Interviewer: The target is the hydrogenase maturation peptidase HycI, from unclassified Elusimicrobiota, possibly just one domain of it.

Target sequence: MDEEIKKEITPEGETVIVCIGSELRGDDGLGPYVGARLKAMGQAEGIRHKAMDQAQGLRREGEESKFEVINAFSVIENYLDKIISSKPRKLIIVDAAFFGGKPGEMKILPPDKLSSYKIVSTHSFPLEVLLGIIKEDLPDLKIVILGVQPENIDYKEGLSPDAKASAGEIIAFFNSL

Starting minibinder: MSRRDRERERRRNARTAAEWLAKRLERAQASGNEELVEQLALLLRYMIKNGRIPVDPELFRLVRPR

Backbone model:
Amino acid sequence: MDEEIKKEITPEGETVIVCIGSELRGDDGLGPYVGARLKAMGQAEGIRHKAMDQAQGLRREGEESKFEVINAFSVIENYLDKIISSKPRKLIIVDAAFFGGKPGEMKILPPDKLSSYKIVSTHSFPLEVLLGIIKEDLPDLKIVILGVQPENIDYKEGLSPDAKASAGEIIAFFNSL
Amino acid sequence: MSRRDRERERRRNARTAAEWLAKRLERAQASGNEELVEQLALLLRYMIKNGRIPVDPELFRLVRPR
């Protein structure tokens, strides 16, 4: 994974990761695939951390996970209250996007120029408008959009090999933190 | 959880989200934040049009263009 991408998706303060897409549409399922695995890792890590503190007699007040994960699927609008109420410093969107790259290629998409990409071709409502609503409550929020180029978004379940490999890189990166 | 149960939960969540957004729309109208009013109305109309929430006369009146 490109070092510039790693820098952009590194958590900063309170960070929320929102995964978007449809598991019924080929590589549009990449977001939910990542989201499910990140949520599972966070739950397992939280259990081990609590058990370790109790076994060692240590109590770290205020210790929380480095990021919160929301697996929004195709209904990110249902999570606007949760996102805004979390008061994050950084919001990371993981989604499939057509930006003229090769299948599985990753790109940081500028949040104010989303109309220049076919990101909304996999969703019926403009993500740019949703992000604008969030920024009204959180004007200092840093928004990072990680787009992954799909091979296809055909009506079928399962990621193509290139999309699955890129999802694995994203998951491994967040797991390494 | 069955597919029917998951769909029922999704609809409840969408209704709750729409109610939260409608309150924000009213607040934006009261404060004269016209751009936010337009954005919230767009989103609420989208949610109604795509069957994510039922048509509600009060919500419909709130999101109609003037």
């Amino acid at each position: 994974m490109d070092e510039e991408i790693k820098k952009e998706i590194t958590p900063e303060g309170e960070t929320v990761i929102v995964c978007i897409g449809s598991e019924l549409r080929g590589d549009d399922g990449l977001g939910p695939y990542v989201g499910a695995r990140l949520k599972a890792m966070g739950q397992a890590e939280g259990i081990r951390h609590k058990a370790m503190d109790q076994a060692q007699g240590l109590r770290r007040e205020g210790e929380e996970s480095k990021f919160e994960v929301i697996n929004a699927f195709s209904v990110i609008e249902n999570y606007l209250d949760k996102i805004i109420s979390s008061k994050p410093r950084k919001l990371i969107i993981v989604d499939a996007a057509f930006f003229g790259g090769k299948p599985g290629e990753m790109k940081i998409l500028p949040p104010d120029k989303l109309s220049s990409y076919k990101i909304v071709s996999t969703h019926s409502f403009p993500l740019e408008v949703l992000l604008g609503i969030i920024k009204e409550d959180l004007p200092d929020l840093k928004i990072v959009i990680l787009g992954v180029q799909p091979e296809n978004i055909d009506y079928k379940e399962g990621l193509s090999p290139d999309a699955k490999a890129s999802a694995g890189e994203i998951i491994a990166f967040f797991n390494s933190l | 959880m069955s597919r029917r149960d998951r769909e029922r939960e999704r609809r409840r969540n969408a209704r709750t989200a729409a109610e939260w957004l409608a309150k924000r729309l009213e607040r934006a109208q009261a404060s004269g934040n016209e751009e936010l009013v337009e954005q919230l109305a767009l989103l609420l109309r989208y949610m109604i049009k795509n069957g994510r929430i039922p048509v509600d006369p009060e919500l419909f009146r709130l999101v109609r263009p003037r």

Designer: All the structures and binding effects here are computed, not measured, and may be mistaken.

Interviewer: The first step pairs R24L with R52E. What do the binder's two arginines touch?

Designer: Arg24, on the first helix, forms a salt bridge with the target's Asp137, and Arg52, in a loop, forms one with the target's Glu77. Changing both is expected to hurt badly. The variant has no reliable placement on the target. Leucine cannot pair with a charge, and glutamate would probably repel Glu77, but the blame can't be divided between them.

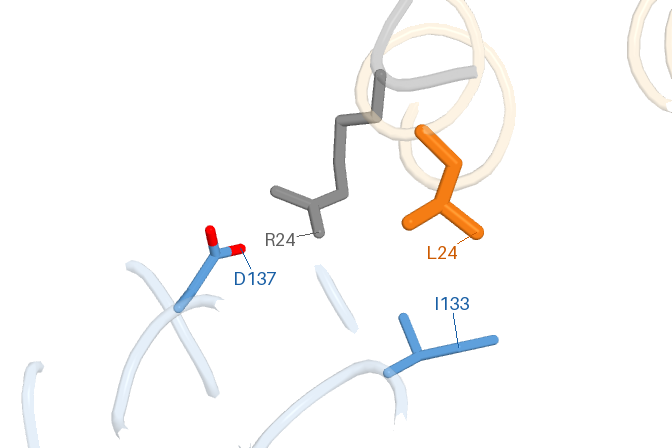
R24L near the target's Ile133 and Asp137, with the variant overlaid on the earlier pose, the old side chain gray, the new one orange and target residues blue. The close-ups each come from a single predicted structure, whose polar contacts are dashed; the description keeps to bonds found in a majority of the models.

Interviewer: What about R10Q, A14R and L43P together?

Designer: On the first helix, Arg10 grazes the target's Val75 and Asn78, and Ala14 grazes Asn78. Leu43, on the second helix, rests against the target's Glu77, Phe125, Leu130 and Ile133. The modelled interaction gets much weaker, and no dependable pose emerges. Proline is my main suspect, since it disrupts helices and here replaces a central hydrophobic contact, though a bulky Arg14 could also crowd the interface.

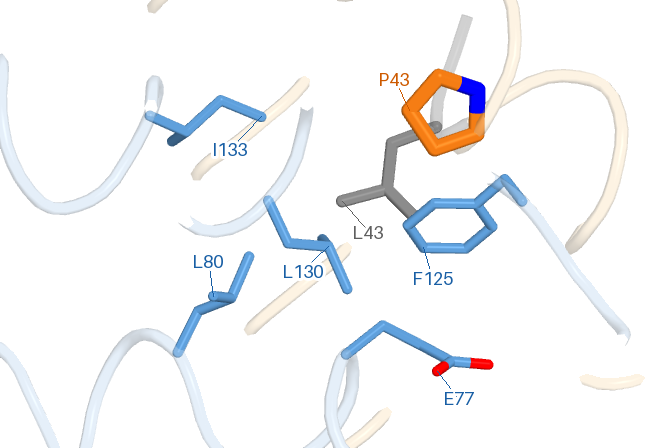
L43P with the target's Glu77, Leu80, Phe125, Leu130 and Ile133.

Interviewer: How does A17T fare on its own?

Designer: Ala17, on the first helix, sits against the target's Asn78. The modelled interaction stays about level, so the starting design remains the current lead. Threonine hydrogen-bonds to the target backbone at Asn78 and Asp81 and leans on Leu80, while the binder's Glu9 gains a salt bridge with the target's Lys82. However, the binder's Trp20 and Asn33 lose hydrogen bonds to the target's Asp81 and Glu136, respectively. The gains and losses may cancel.

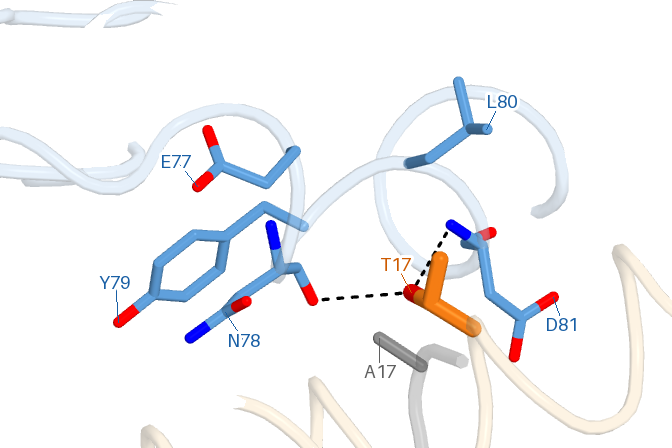
A17T beside the target's Glu77, Asn78, Tyr79, Leu80 and Asp81.

Interviewer: And M47R?

Designer: Met47, on the second helix, lies against the target's Glu77. Arginine there is expected to hurt, and it leaves the pose uncertain. A positive charge beside a glutamate sounds attractive, but the binder's Arg52 already pairs with that residue. Methionine's uncharged, flexible chain may simply fit the space better.

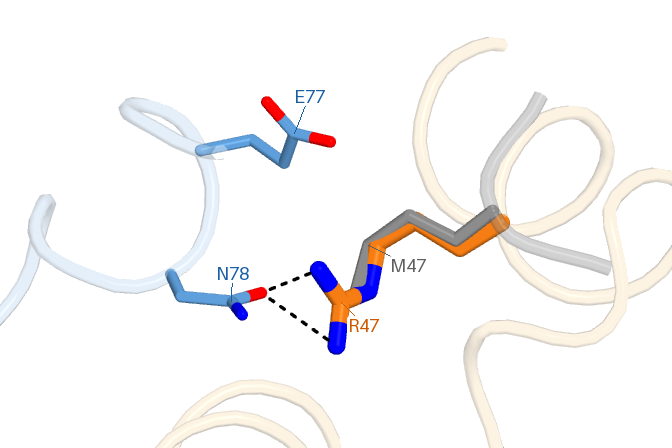
M47R next to the target's Glu77 and Asn78.

Interviewer: The next step is L21A.

Designer: Leu21, on the first helix, only brushes the target's Leu80. Yet with alanine the modelled interaction gets far weaker, and the binder finds no convincing position. So light a contact doesn't explain that. Leucine may help hold the binder's own helices together.

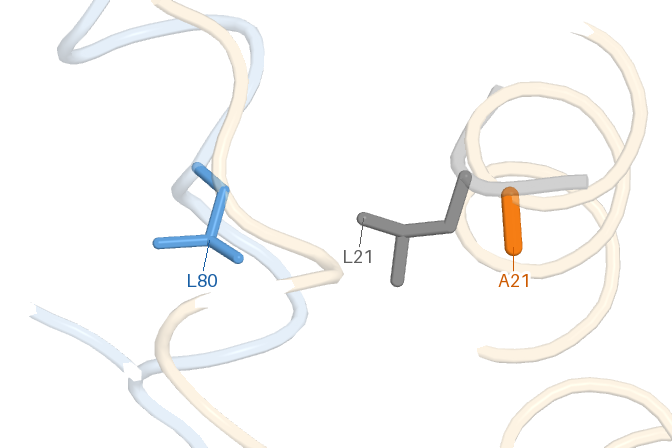
L21A and the target's Leu80, with the variant overlaid on the earlier pose.

Interviewer: Suppose the binder takes R24W and R52D.

Designer: These are again the arginines paired with the target's Asp137 and Glu77. The combination is expected to hurt severely, and no trustworthy pose results. Tryptophan offers bulk without charge, and aspartate puts acid near acid. This echoes the first step, although it still doesn't separate the two positions.

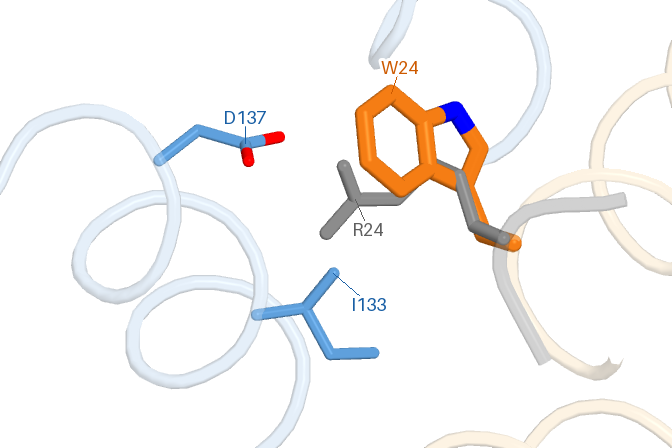
R24W near the target's Ile133 and Asp137, with the variant overlaid on the earlier pose.

Interviewer: What happens with W20H, L36W and L43I?

Designer: Trp20, on the first helix, covers the target's Leu80, Asp81 and Ile84 and hydrogen-bonds to Asp81. On the second helix, Leu36 meets the target's Glu136, and Leu43 occupies the patch around Phe125 and Ile133. The modelled interaction weakens sharply, with no settled pose. Histidine offers less hydrophobic surface than tryptophan, Trp36 adds bulk, and isoleucine branches closer to the backbone than leucine. Any of these could spoil the fit.

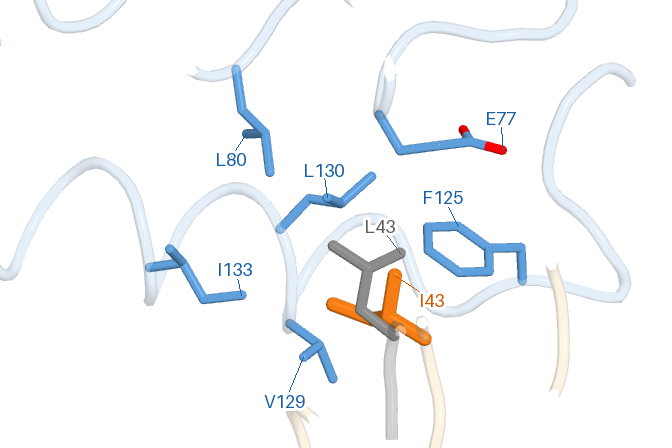
L43I among the target's Glu77, Leu80, Phe125, Val129, Leu130 and Ile133.

Interviewer: Where does D56T act?

Designer: Asp56 is in a binder loop and has no lasting contact with the target. The mutation is expected to help, and this variant becomes the current lead. Threonine makes no steady contact either, so the interface doesn't explain the gain. Removing a negative charge might suit the acidic target surface, or the loop might settle differently.

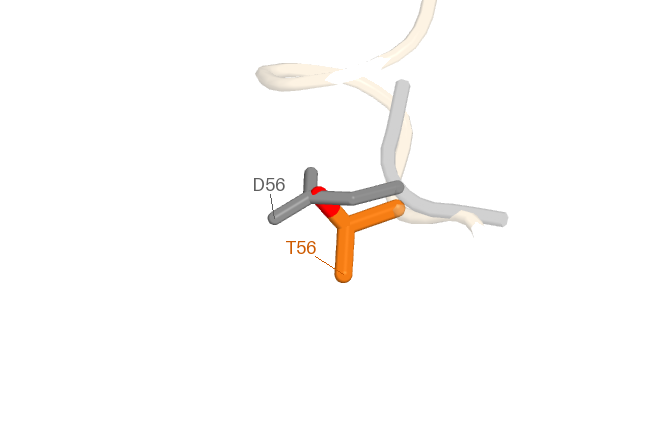
D56T, with no target residue close enough to be drawn.

Interviewer: With Thr56 in place, what do R3K, R24A and L36K do?

Designer: Arg3, early in the first helix, forms a salt bridge with the target's Glu157. Arg24 pairs with the target's Asp137, and Leu36 rests on its Glu136. Together the mutations are expected to hurt a great deal, and the binder's placement becomes unreliable. Lysine preserves the charge at position 3, so I suspect the other two more. Every variant so far that lacks Arg24 fares poorly, though always with other mutations present.

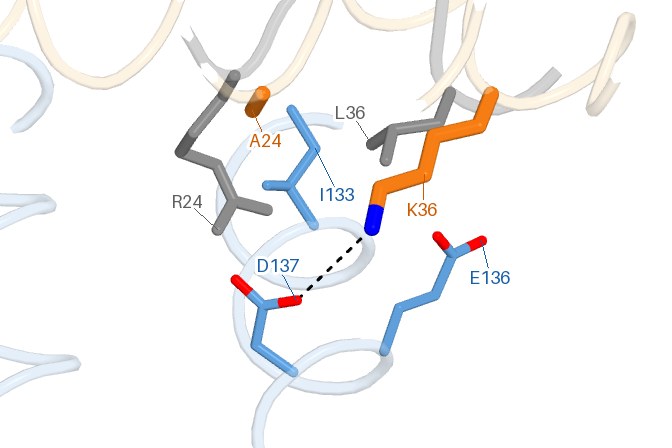
L36K and R24A with the target's Ile133, Glu136 and Asp137.

Interviewer: Now take R3F, N13H and L36Y.

Designer: Arg3 and Leu36 have the contacts just described, and Asn13, on the first helix, lies against the target's Asn78. The modelled interaction is essentially unchanged, so the current lead stays. Phe3 gives up the salt bridge, and His13 touches the target's Tyr79. Tyr36 lies on the target's Ile133 and Glu136 and hydrogen-bonds to Asp137, while the binder's Trp20, Gln39 and Leu43 each lose some packing. Position 36 can apparently accommodate a ring, at least in this combination.

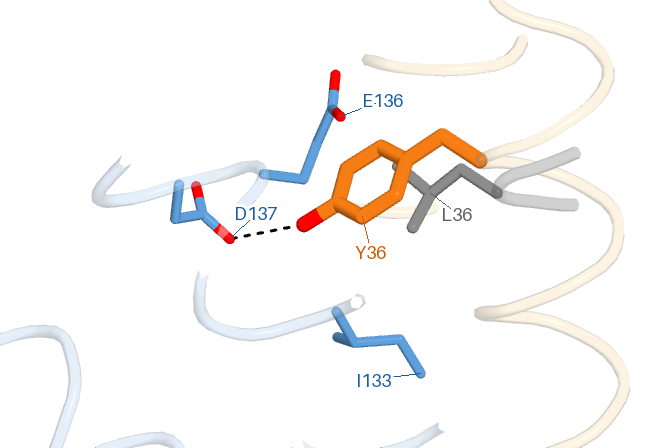
L36Y beside the target's Ile133, Glu136 and Asp137.

Interviewer: How about L21I with Y46N?

Designer: Leu21 lightly touches the target's Leu80, and Tyr46, on the second helix, lies against its Phe125. Here the modelled interaction gets weaker. Ile21 still grazes Leu80, and Asn46 keeps touching Phe125 while hydrogen-bonding to the target backbone at Ser124. The binder's Asn13 gains a hydrogen bond to the target's Lys82, but Trp20 slips off the target's Leu80. The new polar bonds may not make up for losing an aromatic ring or reshaping position 21.

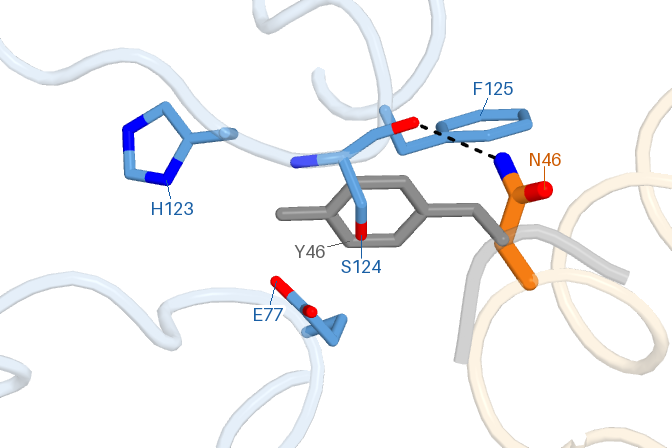
Y46N with the target's Glu77, His123, Ser124 and Phe125.

Interviewer: What follows from R10Q and P54E?

Designer: In the current lead, Arg10 has a backbone hydrogen bond with the target's Asn78, and Pro54, in a loop, has no steady target contact. The modelled interaction gets much stronger, and both mutations join the current lead. Gln10 keeps that bond and settles against the target's Val75. Glu54 makes no persistent contact, and the binder's Trp20 loses its packing on the target's Leu80. Those changes hardly explain so large a gain. Glutamine may fit better, or the loop may benefit from losing proline. The result does suggest that R10Q was not the main trouble in the second step.

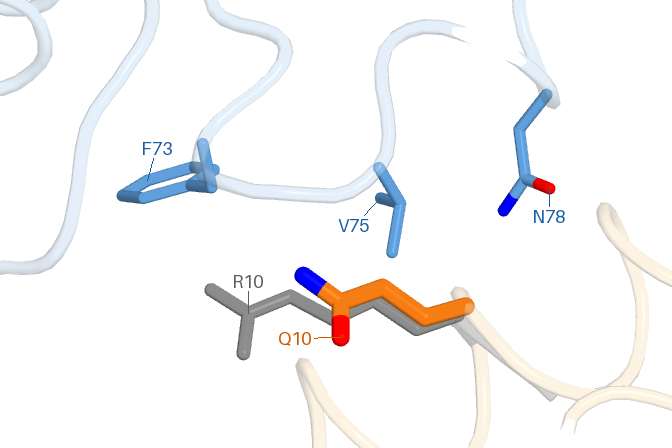
R10Q near the target's Phe73, Val75 and Asn78.

Interviewer: And R3M alone?

Designer: Arg3 still pairs with the target's Glu157. Replacing it is expected to make little difference, and the current lead is kept. Methionine just skims the target's Leu24, while the binder's Arg24 adds packing against the target's Asp137. As the Phe3 variant also suggests, the salt bridge to Glu157 seems dispensable.

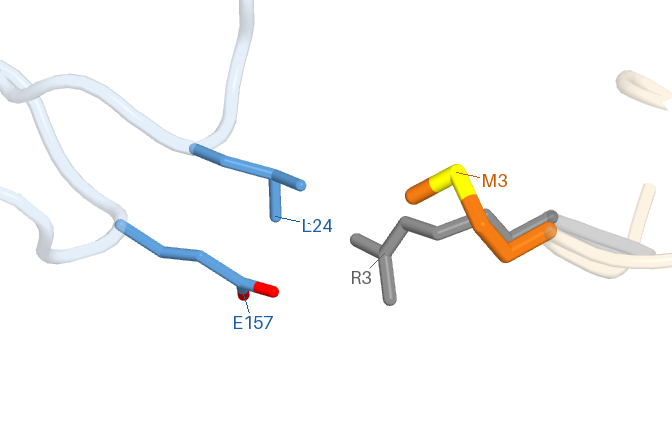
R3M with the target's Leu24 and Glu157.

Interviewer: The next step combines A17T, R52H and V63L.

Designer: Ala17 sits against the target's Asn78, and Arg52 touches the target's Val75 and pairs with Glu77. Val63, on the third helix, has no regular target contact. This set is expected to help, and all three enter the current lead.

Thr17 hydrogen-bonds to the target backbone at Asn78, Leu80 and Asp81 and rests on Leu80. His52 hydrogen-bonds to the target's Glu77 and lies against it and Asn78, so a full salt bridge seems unnecessary there. Leu63 stays out of steady contact. The binder's Gln10 and Asn13 move onto the target's Tyr79, and Ala14 takes up a backbone bond with the target's Asn78 as Gln10 loses its own. Trp20 loses its hydrogen bond to the target's Asp81. A closer fit around the target's Asn78 is a plausible reason, but A17T was neutral by itself earlier, and no single mutation can take the credit.

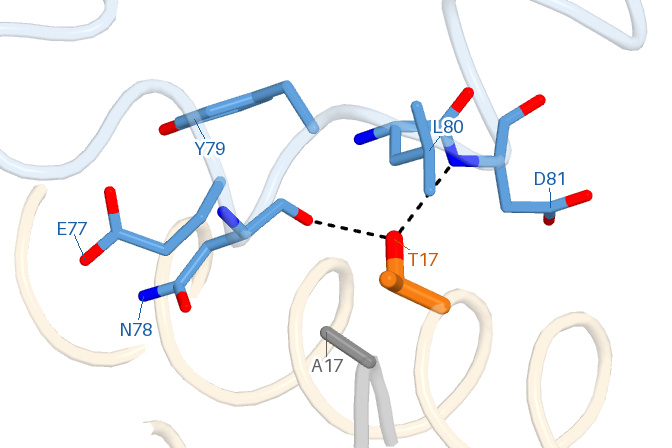
A17T alongside the target's Glu77, Asn78, Tyr79, Leu80 and Asp81.

Interviewer: What does Q39E do?

Designer: Gln39, on the second helix, lies across the target's Val129 and Ile133. The modelled interaction holds about steady, and the mutation is not carried forward. Glutamate touches the same residues, so the side chain's shape probably matters more here than its charge.

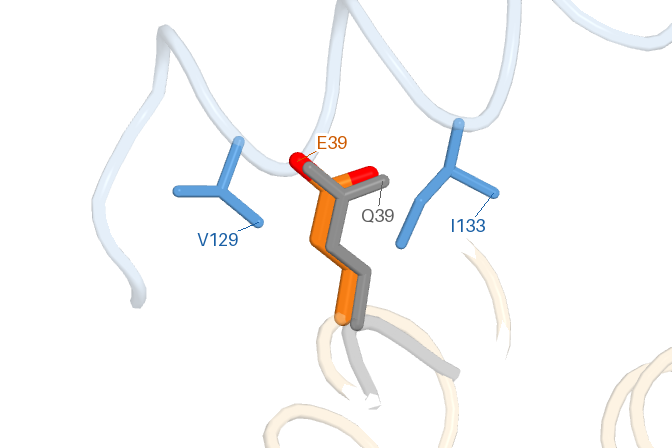
Q39E against the target's Val129 and Ile133.

Interviewer: Which design comes out best overall?

Designer: The one carrying R10Q, A17T, R52H, P54E, D56T and V63L. Its modelled interaction is far stronger than the starting design's, and its interface is predicted with confidence.

Final sequence: MSRRDREREQRRNARTTAEWLAKRLERAQASGNEELVEQLALLLRYMIKNGHIEVTPELFRLLRPR

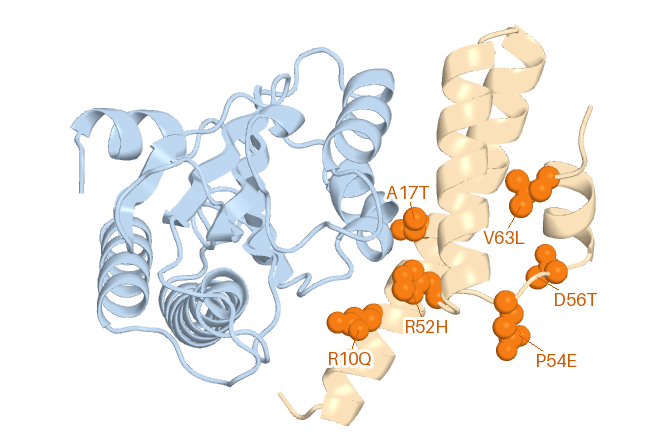
The whole final complex, with the target pale blue, the binder pale orange and side chains that differ from the start as orange spheres.

Interviewer: So what does this target want from a binder?

Designer: The predictions favor two helices presenting a hydrophobic center with polar edges. On the first, the binder's large Trp20 and its neighbor Leu21 cover the area around the target's Leu80. On the second, Leu40, Leu42, Leu43 and aromatic Tyr46 cover the target's Phe125 and Ile133, with uncharged Met47 alongside.

Along the target's Val75 to Asp81, the favored design uses modest side chains, namely Gln10, Asn13, Ala14 and Thr17, with hydrogen bonds to the target backbone. Arg24 and Arg27 supply positive charge to the target's Asp137, and position 52 offers a hydrogen-bond donor to its Glu77. Binder positions 3 and 39 look tolerant, while the loop around 54 and 56 may matter without touching the target.

The predictions argue against alanine at 21 and arginine at 47. With less certainty, because these mutations come in groups, they also disfavor removing Arg24, placing an acid at 52, putting proline at 43, and shrinking the aromatic side chains at 20 and 46.